Client: My target is a cyclophilin TM1367-like domain-containing protein from Nitrososphaerota, and my binder is an antibody Fv. How does the starting design sit on it?

Target: MRKAVSLEFSELHEKVIIELDDSQSPKTVRAIINNLPIKVTVNRWGDELYTDETPVKAGEENAKSVVSLLDVAYWPEGSALCFFYGLTPISKQGKILPYSPVNIIGRIMSKPTANIQEFLKSVEKTHVSNKVPVTLSQL

Starting design: VH: EVKLEESGGGLVQPGGSMKLSCVASRFNFSLHAMNWVRQSPEKGLEWVAQIRNRAKDYATHYAESVKGRFTISRDDSKSSVYLQMNNLRAEDTGIYYCTGGNFFNWGQGTLVTVSA VL: DIVMTQAAPSVPVTPGESVSISCRSSKSLLSSSGDNTLYWFLQRPGQSPQLLIYRATNQFSGVPDRFSGSGSGTAFTLRISRVEAEDVGVYYCMQGIQPPYTFGAGTKLELK

Predicted starting complex, target first:
Amino acid sequence: MRKAVSLEFSELHEKVIIELDDSQSPKTVRAIINNLPIKVTVNRWGDELYTDETPVKAGEENAKSVVSLLDVAYWPEGSALCFFYGLTPISKQGKILPYSPVNIIGRIMSKPTANIQEFLKSVEKTHVSNKVPVTLSQL
Amino acid sequence: EVKLEESGGGLVQPGGSMKLSCVASRFNFSLHAMNWVRQSPEKGLEWVAQIRNRAKDYATHYAESVKGRFTISRDDSKSSVYLQMNNLRAEDTGIYYCTGGNFFNWGQGTLVTVSA
Amino acid sequence: DIVMTQAAPSVPVTPGESVSISCRSSKSLLSSSGDNTLYWFLQRPGQSPQLLIYRATNQFSGVPDRFSGSGSGTAFTLRISRVEAEDVGVYYCMQGIQPPYTFGAGTKLELK
């Protein structure tokens, strides 16, 4: 099953479309859908964006230690969502390494209106002052 | 750069109590499990205790040698982890390190000496 | 408890040589995600442990390329090519797969 959802950065005036895909993590994807809308804040870590703790509770489910560009994942350790726009600070040799194993739940389907690096910089600037609020919602 | 800084060590008599503190900076502390690891010449490096994050209900784990005597706790608003040590014994003597972020980050350590 | 064994307590070396340090675990460190949850640390004299290698083979940020890790399951090796004077200290392996997290006894690297 695939389902489109939106990730809205209200303070940045950005809206990102994500396709949830339950092929790898069906229980995790169901738990995410059952908790929509999810209101949390995001932080930047290299070219990854990750949320603070969500209300979603899930254990490891086919968890991966290497991810692909534009993957969206659930991080069981922090009950958080992860959005991989590129290399993390611990990535090596072009492989995108999450902080610890993550459940793949989908992919980013749209790009922000600004270029990716400007987008990531805007999140980082807001994070220094305050956490960046985001809402994950059904379309 | 992440910085972990321990404090609270010193000299204490057997049977006594002591509380260690560790303050983190430049670190999304609330999302990480935190650990205490101690080091002595006799036993080398020995993991002591762990406290998980809020997502894991702040679950705690202890080495068998300290269970019932030591209590790990945290205050996410202060980016701090603590180790309350009760009924201290000579074998608890060592340098106590705060470590977290999947053991990626270590403090400089604080010395605890348990001696009559 | 998972026992971590470093059979050599010390290894003498001449600067410029390469050395290998071995670590064995009493149980497999291979996680369900396919990672070997094995760490290598260096403790230089008077300093706290510092991470060199995580997940058995991944070089931590800022660690020189001459440090590399290999192995899987229960047998692991840290290799140091072209040893430098700053590499002296004690090298520890640690398993991070389950509490109680456990360390090897350490292997001291000494200049001849």
């Amino acid at each position: 099953m695939r389902k489109a959802v939106s990730l809205e950065f209200s303070e940045l005036h950005e809206k990102v479309i994500i396709e949830l895909d339950d092929s790898q993590s069906p229980k995790t994807v169901r738990a995410i859908i059952n908790n929509l809308p999810i209101k949390v804040t995001v932080n930047r870590w290299g070219d990854e964006l990750y949320t603070d703790e969500t209300p979603v509770k899930a254990g490891e489910e086919n968890a991966k230690s290497v991810v692909s560009l534009l993957d969206v994942a659930y991080w069981p350790e922090g009950s958080a969502l992860c959005f991989f726009y590129g290399l993390t600070p611990i990535s090596k040799q072009g492989k995108i390494l999450p902080y610890s194993p993550v459940n793949i739940i989908g992919r980013i389907m749209s790009k922000p209106t600004a270029n990716i690096q400007e987008f990531l910089k805007s999140v980082e600037k807001t994070h220094v002052s305050n956490k960046v609020p985001v809402t994950l919602s059904q379309l | 750069e992440v910085k972990l800084e321990e404090s609270g060590g010193g000299l204490v008599q057997p049977g006594g109590s002591m509380k260690l503190s560790c303050v983190a900076s430049r670190f999304n502390f609330s999302l990480h499990a935190m650990n205490w690891v101690r080091q002595s010449p006799e036993k080398g490096l020995e993991w002591v205790a762990q406290i998980r994050n809020r997502a894991k209900d702040y679950a705690t784990h202890y080495a068998e040698s300290v269970k019932g005597r030591f209590t790990i706790s945290r205050d996410d608003s202060k980016s701090s982890v603590y180790l309350q040590m009760n009924n201290l014994r000579a074998e608890d003597t060592g340098i106590y390190y705060c470590t977290g972020g999947n053991f990626f980050n270590w403090g400089q350590g604080t010395l605890v000496t348990v001696s009559a | 408890d998972i026992v971590m064994t470093q059979a050599a307590p010390s290894v003498p070396v001449t600067p410029g040589e390469s050395v290998s340090i071995s670590c064995r675990s009493s149980k497999s460190l291979l996680s369900s995600s396919g990672d070997n949850t094995l760490y290598w640390f260096l403790q230089r004299p008077g300093q706290s442990p510092q991470l060199l290698i995580y997940r058995a083979t991944n070089q931590f940020s800022g660690v020189p390329d001459r440090f590399s890790g290999s192995g899987s399951g229960t047998a692991f090796t840290l290799r140091i090519s072209r040893v430098e004077a700053e590499d002296v200290g004690v090298y520890y392996c640690m398993q991070g797969i389950q509490p109680p997290y456990t360390f090897g006894a350490g292997t001291k690297l000494e200049l001849k």

Consultant: All structures and binding outcomes here are predictions from modelling, not measurements. HC and LC mark the antibody's heavy and light chains, each numbered sequentially.

HC Leu31 rests against target Tyr50 and Trp75, while HC His32, Asn102 and Phe104 gather around target Tyr99. In CDR-H2, HC Arg52 and Arg54 form salt bridges with target Glu77 and Glu53, respectively. LC Tyr54 lies against target Ile90, and LC Arg55 hydrogen-bonds to the target backbone at Pro98 and Tyr99.

Client: What does HC p.Asn102His do in CDR-H3?

Consultant: Predicted binding is improved, making this the best design so far. Asparagine contacts only target Tyr99. Histidine stays against that ring and also reaches target Glu77, touching it and forming a hydrogen bond. HC Arg52 loses its salt bridge to Glu77, but a compact polar ring serving both target residues seems to outweigh that.

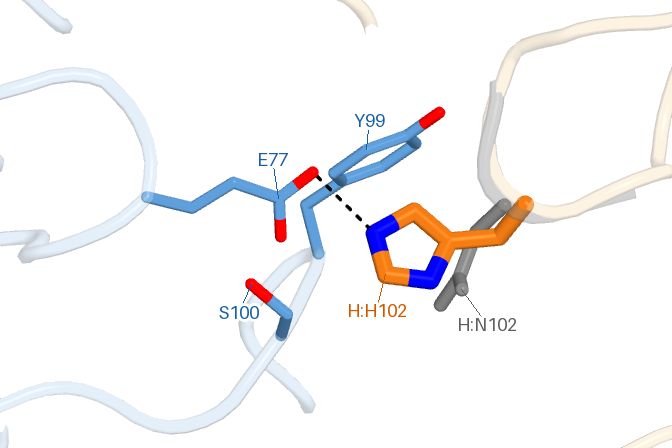
HC p.Asn102His, with the old side chain in gray, the new one in orange, and target Glu77, Tyr99 and Ser100 in blue. In every panel, a dashed line is a polar contact in that particular model; the text follows the consensus of the predictions, so the two can differ.

Client: And adding HC p.Ala33Trp in CDR-H1?

Consultant: Predicted affinity is much higher, so this mutation is carried forward too. Alanine has no stable target contact, whereas tryptophan lies against target Glu77. Elsewhere, LC Asn58 meets target Lys92, and LC Ser32 loses its hydrogen bond to target Glu60. A side chain larger than alanine may fill unused space, though this need not require tryptophan specifically.

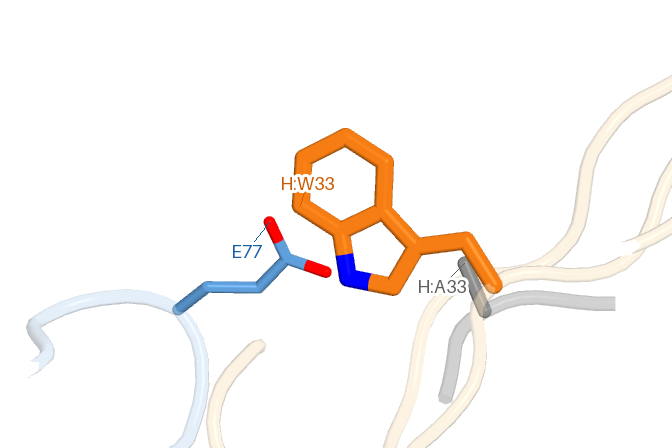
HC p.Ala33Trp beside target Glu77.

Client: What about HC p.Asn28Lys/p.Arg54Pro, in CDR-H1 and CDR-H2?

Consultant: The pair sharply reduces predicted binding and is dropped. HC Asn28 hydrogen-bonds to target Tyr50; lysine loses that bond and puts a positive charge near target Lys131. Proline gives up the salt bridge to target Glu53 and may constrain the loop. The LC Asn58 contact with target Lys92 also goes. Either mutation, or both, could be responsible.

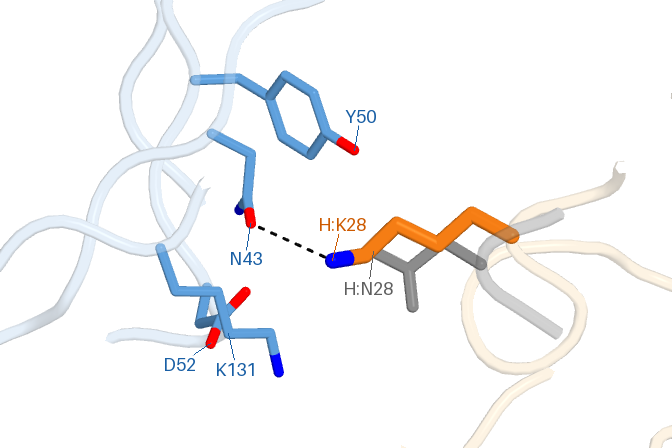
HC p.Asn28Lys with target Asn43, Tyr50, Asp52 and Lys131.

Client: How does LC p.Asn58Asp fare in CDR-L2?

Consultant: It has lower predicted affinity than the best design so far. Asparagine touches target Lys92, yet aspartate, despite its complementary charge, finds no lasting contact. LC Tyr54 and Arg55 lose hydrogen bonds to the target backbone at Ile90 and Pro98, as does LC Ser33 to target Ser65. New bonds from LC Ser32 to target Glu60 and LC Arg55 to target Ser65 apparently do not compensate.

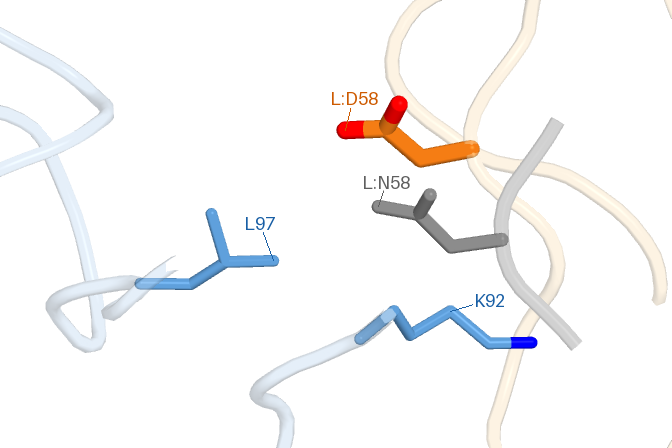
LC p.Asn58Asp with target Lys92 and Leu97.

Client: What happens with HC p.Asn28Asp?

Consultant: Predicted binding is reduced, so asparagine stays. Aspartate keeps the hydrogen bond to target Tyr50 and adds a salt bridge to target Lys131, so the contacts do not explain the result. One possibility is that shedding water from a charged group costs more here than the pairing returns.

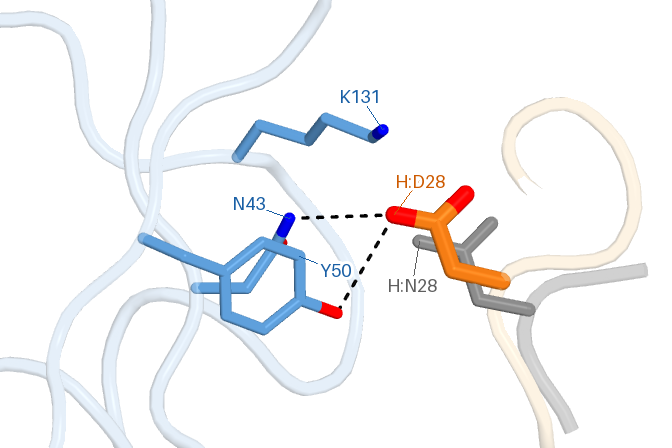
HC p.Asn28Asp near target Asn43, Tyr50 and Lys131.

Client: And HC p.His102Tyr/LC p.Ser32Lys, in CDR-H3 and CDR-L1?

Consultant: Predicted affinity is far lower, and neither is kept. Tyrosine touches target Glu77 and Ser100 but lacks histidine's hydrogen bond to Glu77 and its contact with target Tyr99. LC Ser32 only grazes target Glu60, and lysine there has no steady partner. LC Asn58 also leaves target Lys92. The larger ring may fit poorly, but this variant cannot separate its effect from the lysine's.

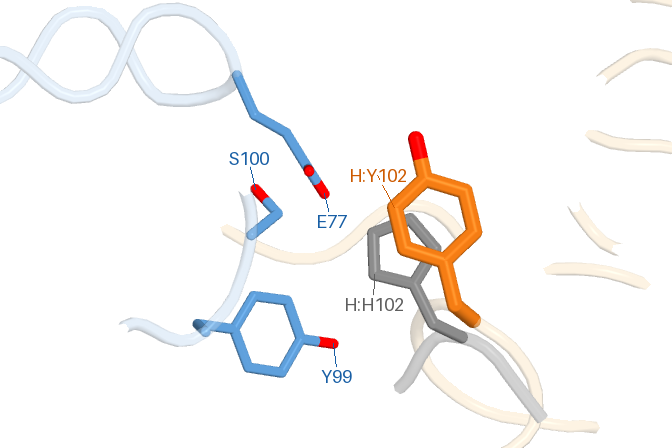
HC p.His102Tyr with target Glu77, Tyr99 and Ser100.

Client: What does LC p.Asp35Glu do in CDR-L1?

Consultant: It leaves predicted binding essentially unchanged, so aspartate remains. The hydrogen bond to target Ser65 becomes a simple contact with the same residue. That particular bond seems dispensable when a longer acid takes the space.

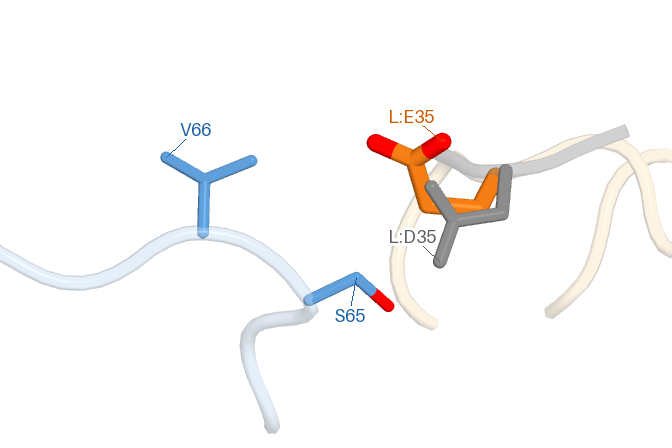
LC p.Asp35Glu beside target Ser65 and Val66.

Client: How about HC p.Leu31Val/LC p.Tyr54Phe, in CDR-H1 and the light-chain framework?

Consultant: Together they improve predicted binding, and both join the best design so far. Valine keeps leucine's contacts with target Tyr50 and Trp75. Phenylalanine gives up tyrosine's hydrogen bond to the backbone of target Ile90 but nestles against both Ile90 and Leu97. HC Phe104 regains contact with target Tyr99, while LC Gln59 loses a backbone hydrogen bond to target Lys92. A nonpolar ring plausibly suits those two aliphatic side chains, though neither mutation can take the credit alone.

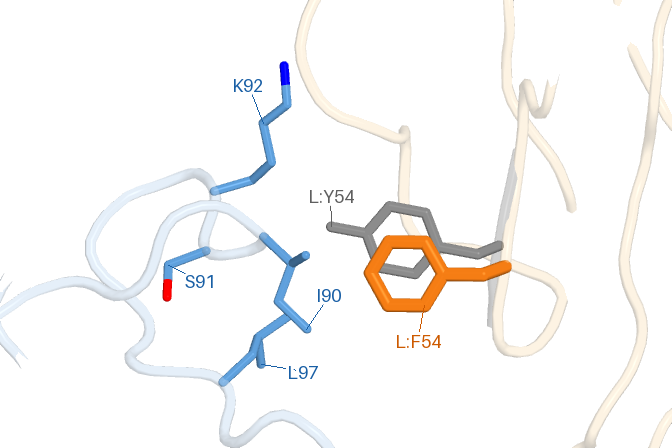
LC p.Tyr54Phe with target Ile90, Ser91, Lys92 and Leu97.

Client: What comes of HC p.Arg54Gln/LC p.Gln59Asp, in CDR-H2 and CDR-L2?

Consultant: Predicted affinity is about level, and the pair is not adopted. Glutamine trades the salt bridge with target Glu53 for a faint contact, while LC position 59 only brushes target Lys92 before and after. Unless the mutations offset each other, that salt bridge seems to add little.

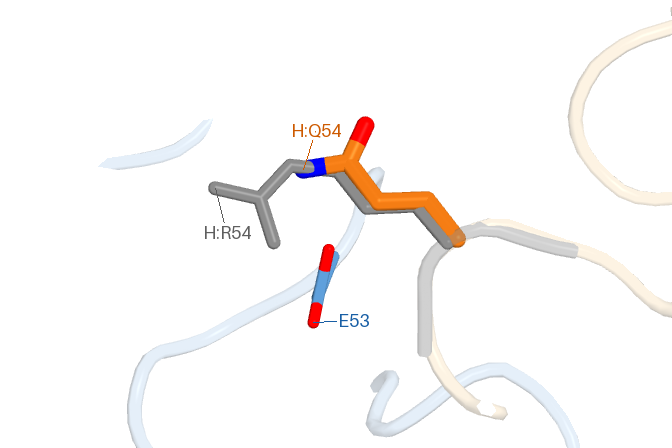
HC p.Arg54Gln beside target Glu53.

Client: And LC p.Phe54Arg?

Consultant: That reduces predicted binding, so phenylalanine stays. Arginine still touches target Ile90 but no longer Leu97, and neighbouring LC Arg55 loses its hydrogen bonds to the target backbone at Pro98 and Tyr99. A flexible, charged side chain probably suits this hydrophobic patch poorly and may unsettle the arginine next to it.

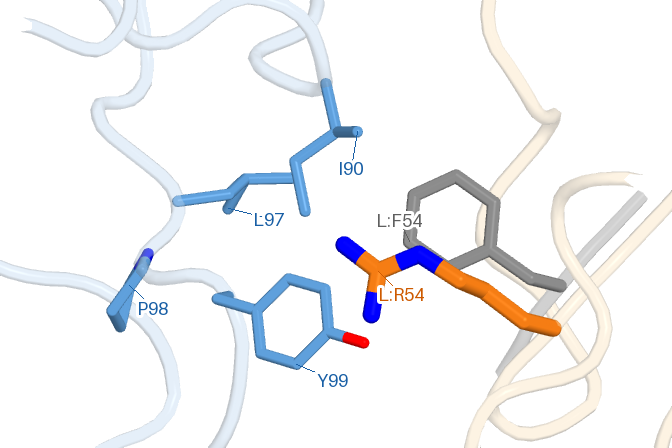
LC p.Phe54Arg with target Ile90, Leu97, Pro98 and Tyr99.

Client: What about LC p.Ser61Leu in CDR-L2?

Consultant: There is no appreciable change in predicted binding, and serine is retained. Its hydrogen bond to the backbone of target Pro89 disappears, and leucine hardly reaches that residue. Neither the bond nor the added bulk appears to matter much.

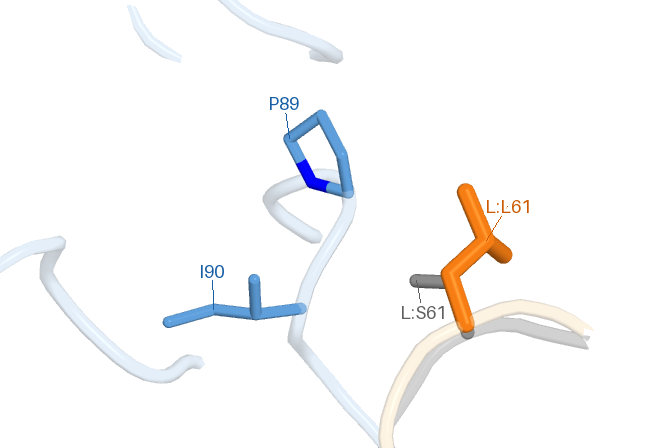
LC p.Ser61Leu near target Pro89 and Ile90.

Client: How does HC p.Ala55Ser fare in CDR-H2?

Consultant: Predicted affinity holds steady, so alanine stays. Alanine sits against target Glu53 and Gly78. Serine keeps the Gly78 contact, loses Glu53 and hydrogen-bonds to target Ser79, which looks like an even trade between small side chains.

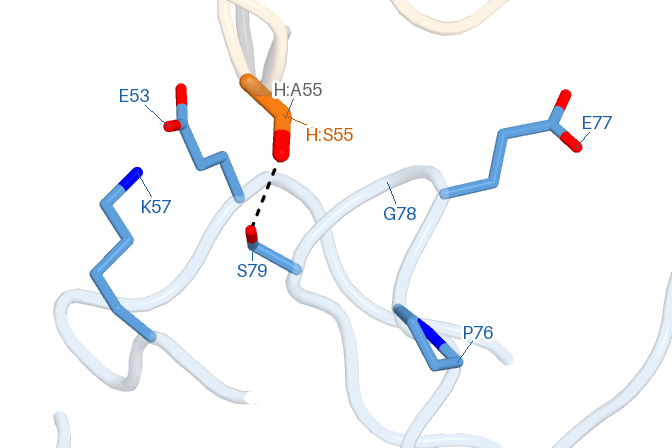
HC p.Ala55Ser with target residues including Glu53, Gly78 and Ser79.

Client: And HC p.Val31Ile/p.Trp33Asn, both in CDR-H1?

Consultant: Predicted binding is roughly unchanged, and neither is carried forward. Isoleucine covers target Tyr50 and Trp75 as valine does. Asparagine keeps only a trace of tryptophan's contact with target Glu77, while HC Lys56 gains a hydrogen bond to the backbone of target Pro76. That bond or the isoleucine may compensate, so tryptophan's large advantage over alanine does not make it irreplaceable.

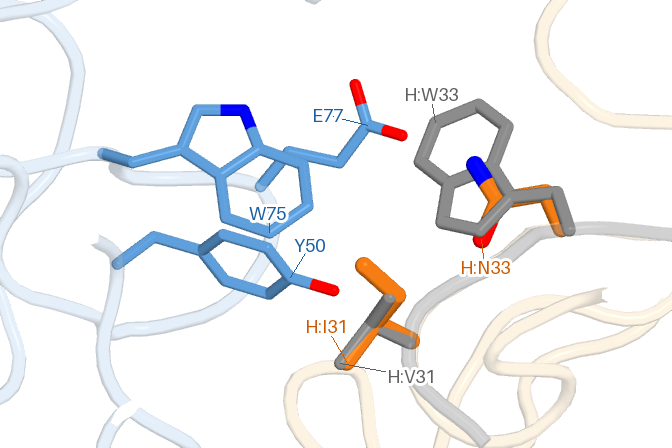
HC p.Val31Ile/p.Trp33Asn with target Tyr50, Trp75 and Glu77.

Client: What happens with HC p.Asn53Glu/LC p.Ser61Thr, in CDR-H2 and CDR-L2?

Consultant: Predicted affinity is much lower, and the variant is set aside. HC Asn53 hydrogen-bonds to the backbone of target Glu77; glutamate loses that bond and presses a negative charge against the same acidic residue. HC Lys56 also loses contact with Glu77. A new hydrogen bond from HC Asn28 to target Asp52 and a contact between HC His102 and target Ser100 do not rescue it. Threonine preserves serine's bond to target Pro89, so charge repulsion is the likelier cause, though it is not isolated.

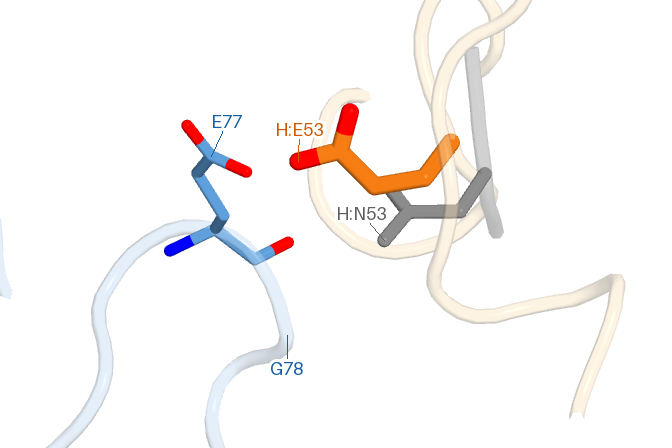
HC p.Asn53Glu beside target Glu77 and Gly78.

Client: Which design is best overall?

Consultant: The one carrying HC p.Leu31Val/p.Ala33Trp/p.Asn102His and LC p.Tyr54Phe. Its predicted affinity is far higher than the starting design's, and its interface is modelled with confidence.

Final design: VH: EVKLEESGGGLVQPGGSMKLSCVASRFNFSVHWMNWVRQSPEKGLEWVAQIRNRAKDYATHYAESVKGRFTISRDDSKSSVYLQMNNLRAEDTGIYYCTGGHFFNWGQGTLVTVSA VL: DIVMTQAAPSVPVTPGESVSISCRSSKSLLSSSGDNTLYWFLQRPGQSPQLLIFRATNQFSGVPDRFSGSGSGTAFTLRISRVEAEDVGVYYCMQGIQPPYTFGAGTKLELK

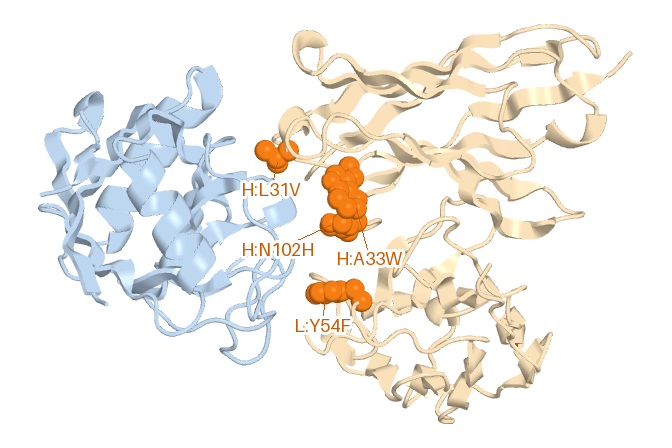
The whole final complex, with the target in pale blue, the binder in pale orange and side chains that differ from the start as orange spheres.

Client: So what does this target want from a binder?

Consultant: The predictions favor close engagement of target Glu77 and Tyr99. HC His102 contacts both with a compact, hydrogen-bonding ring, and HC position 33 benefits from more reach than alanine offers. Around them, HC His32, HC Asn53 and LC Arg55 supply hydrogen bonds. The predictions also favor nonpolar cover for the hydrophobic patches: a branched aliphatic residue at HC 31 against target Tyr50 and Trp75, and phenylalanine at LC 54 against target Ile90 and Leu97.

They argue against a charge at HC 28, aspartate at LC 58 and arginine at LC 54. Paired mutations also cast doubt on glutamate at HC 53, proline at HC 54, tyrosine at HC 102 and lysine at LC 32. HC 55, LC 35 and LC 61 tolerate the single substitutions tried. Overall, predicted binding seems to depend more on close fit and well-placed hydrogen bonds than on extra salt bridges.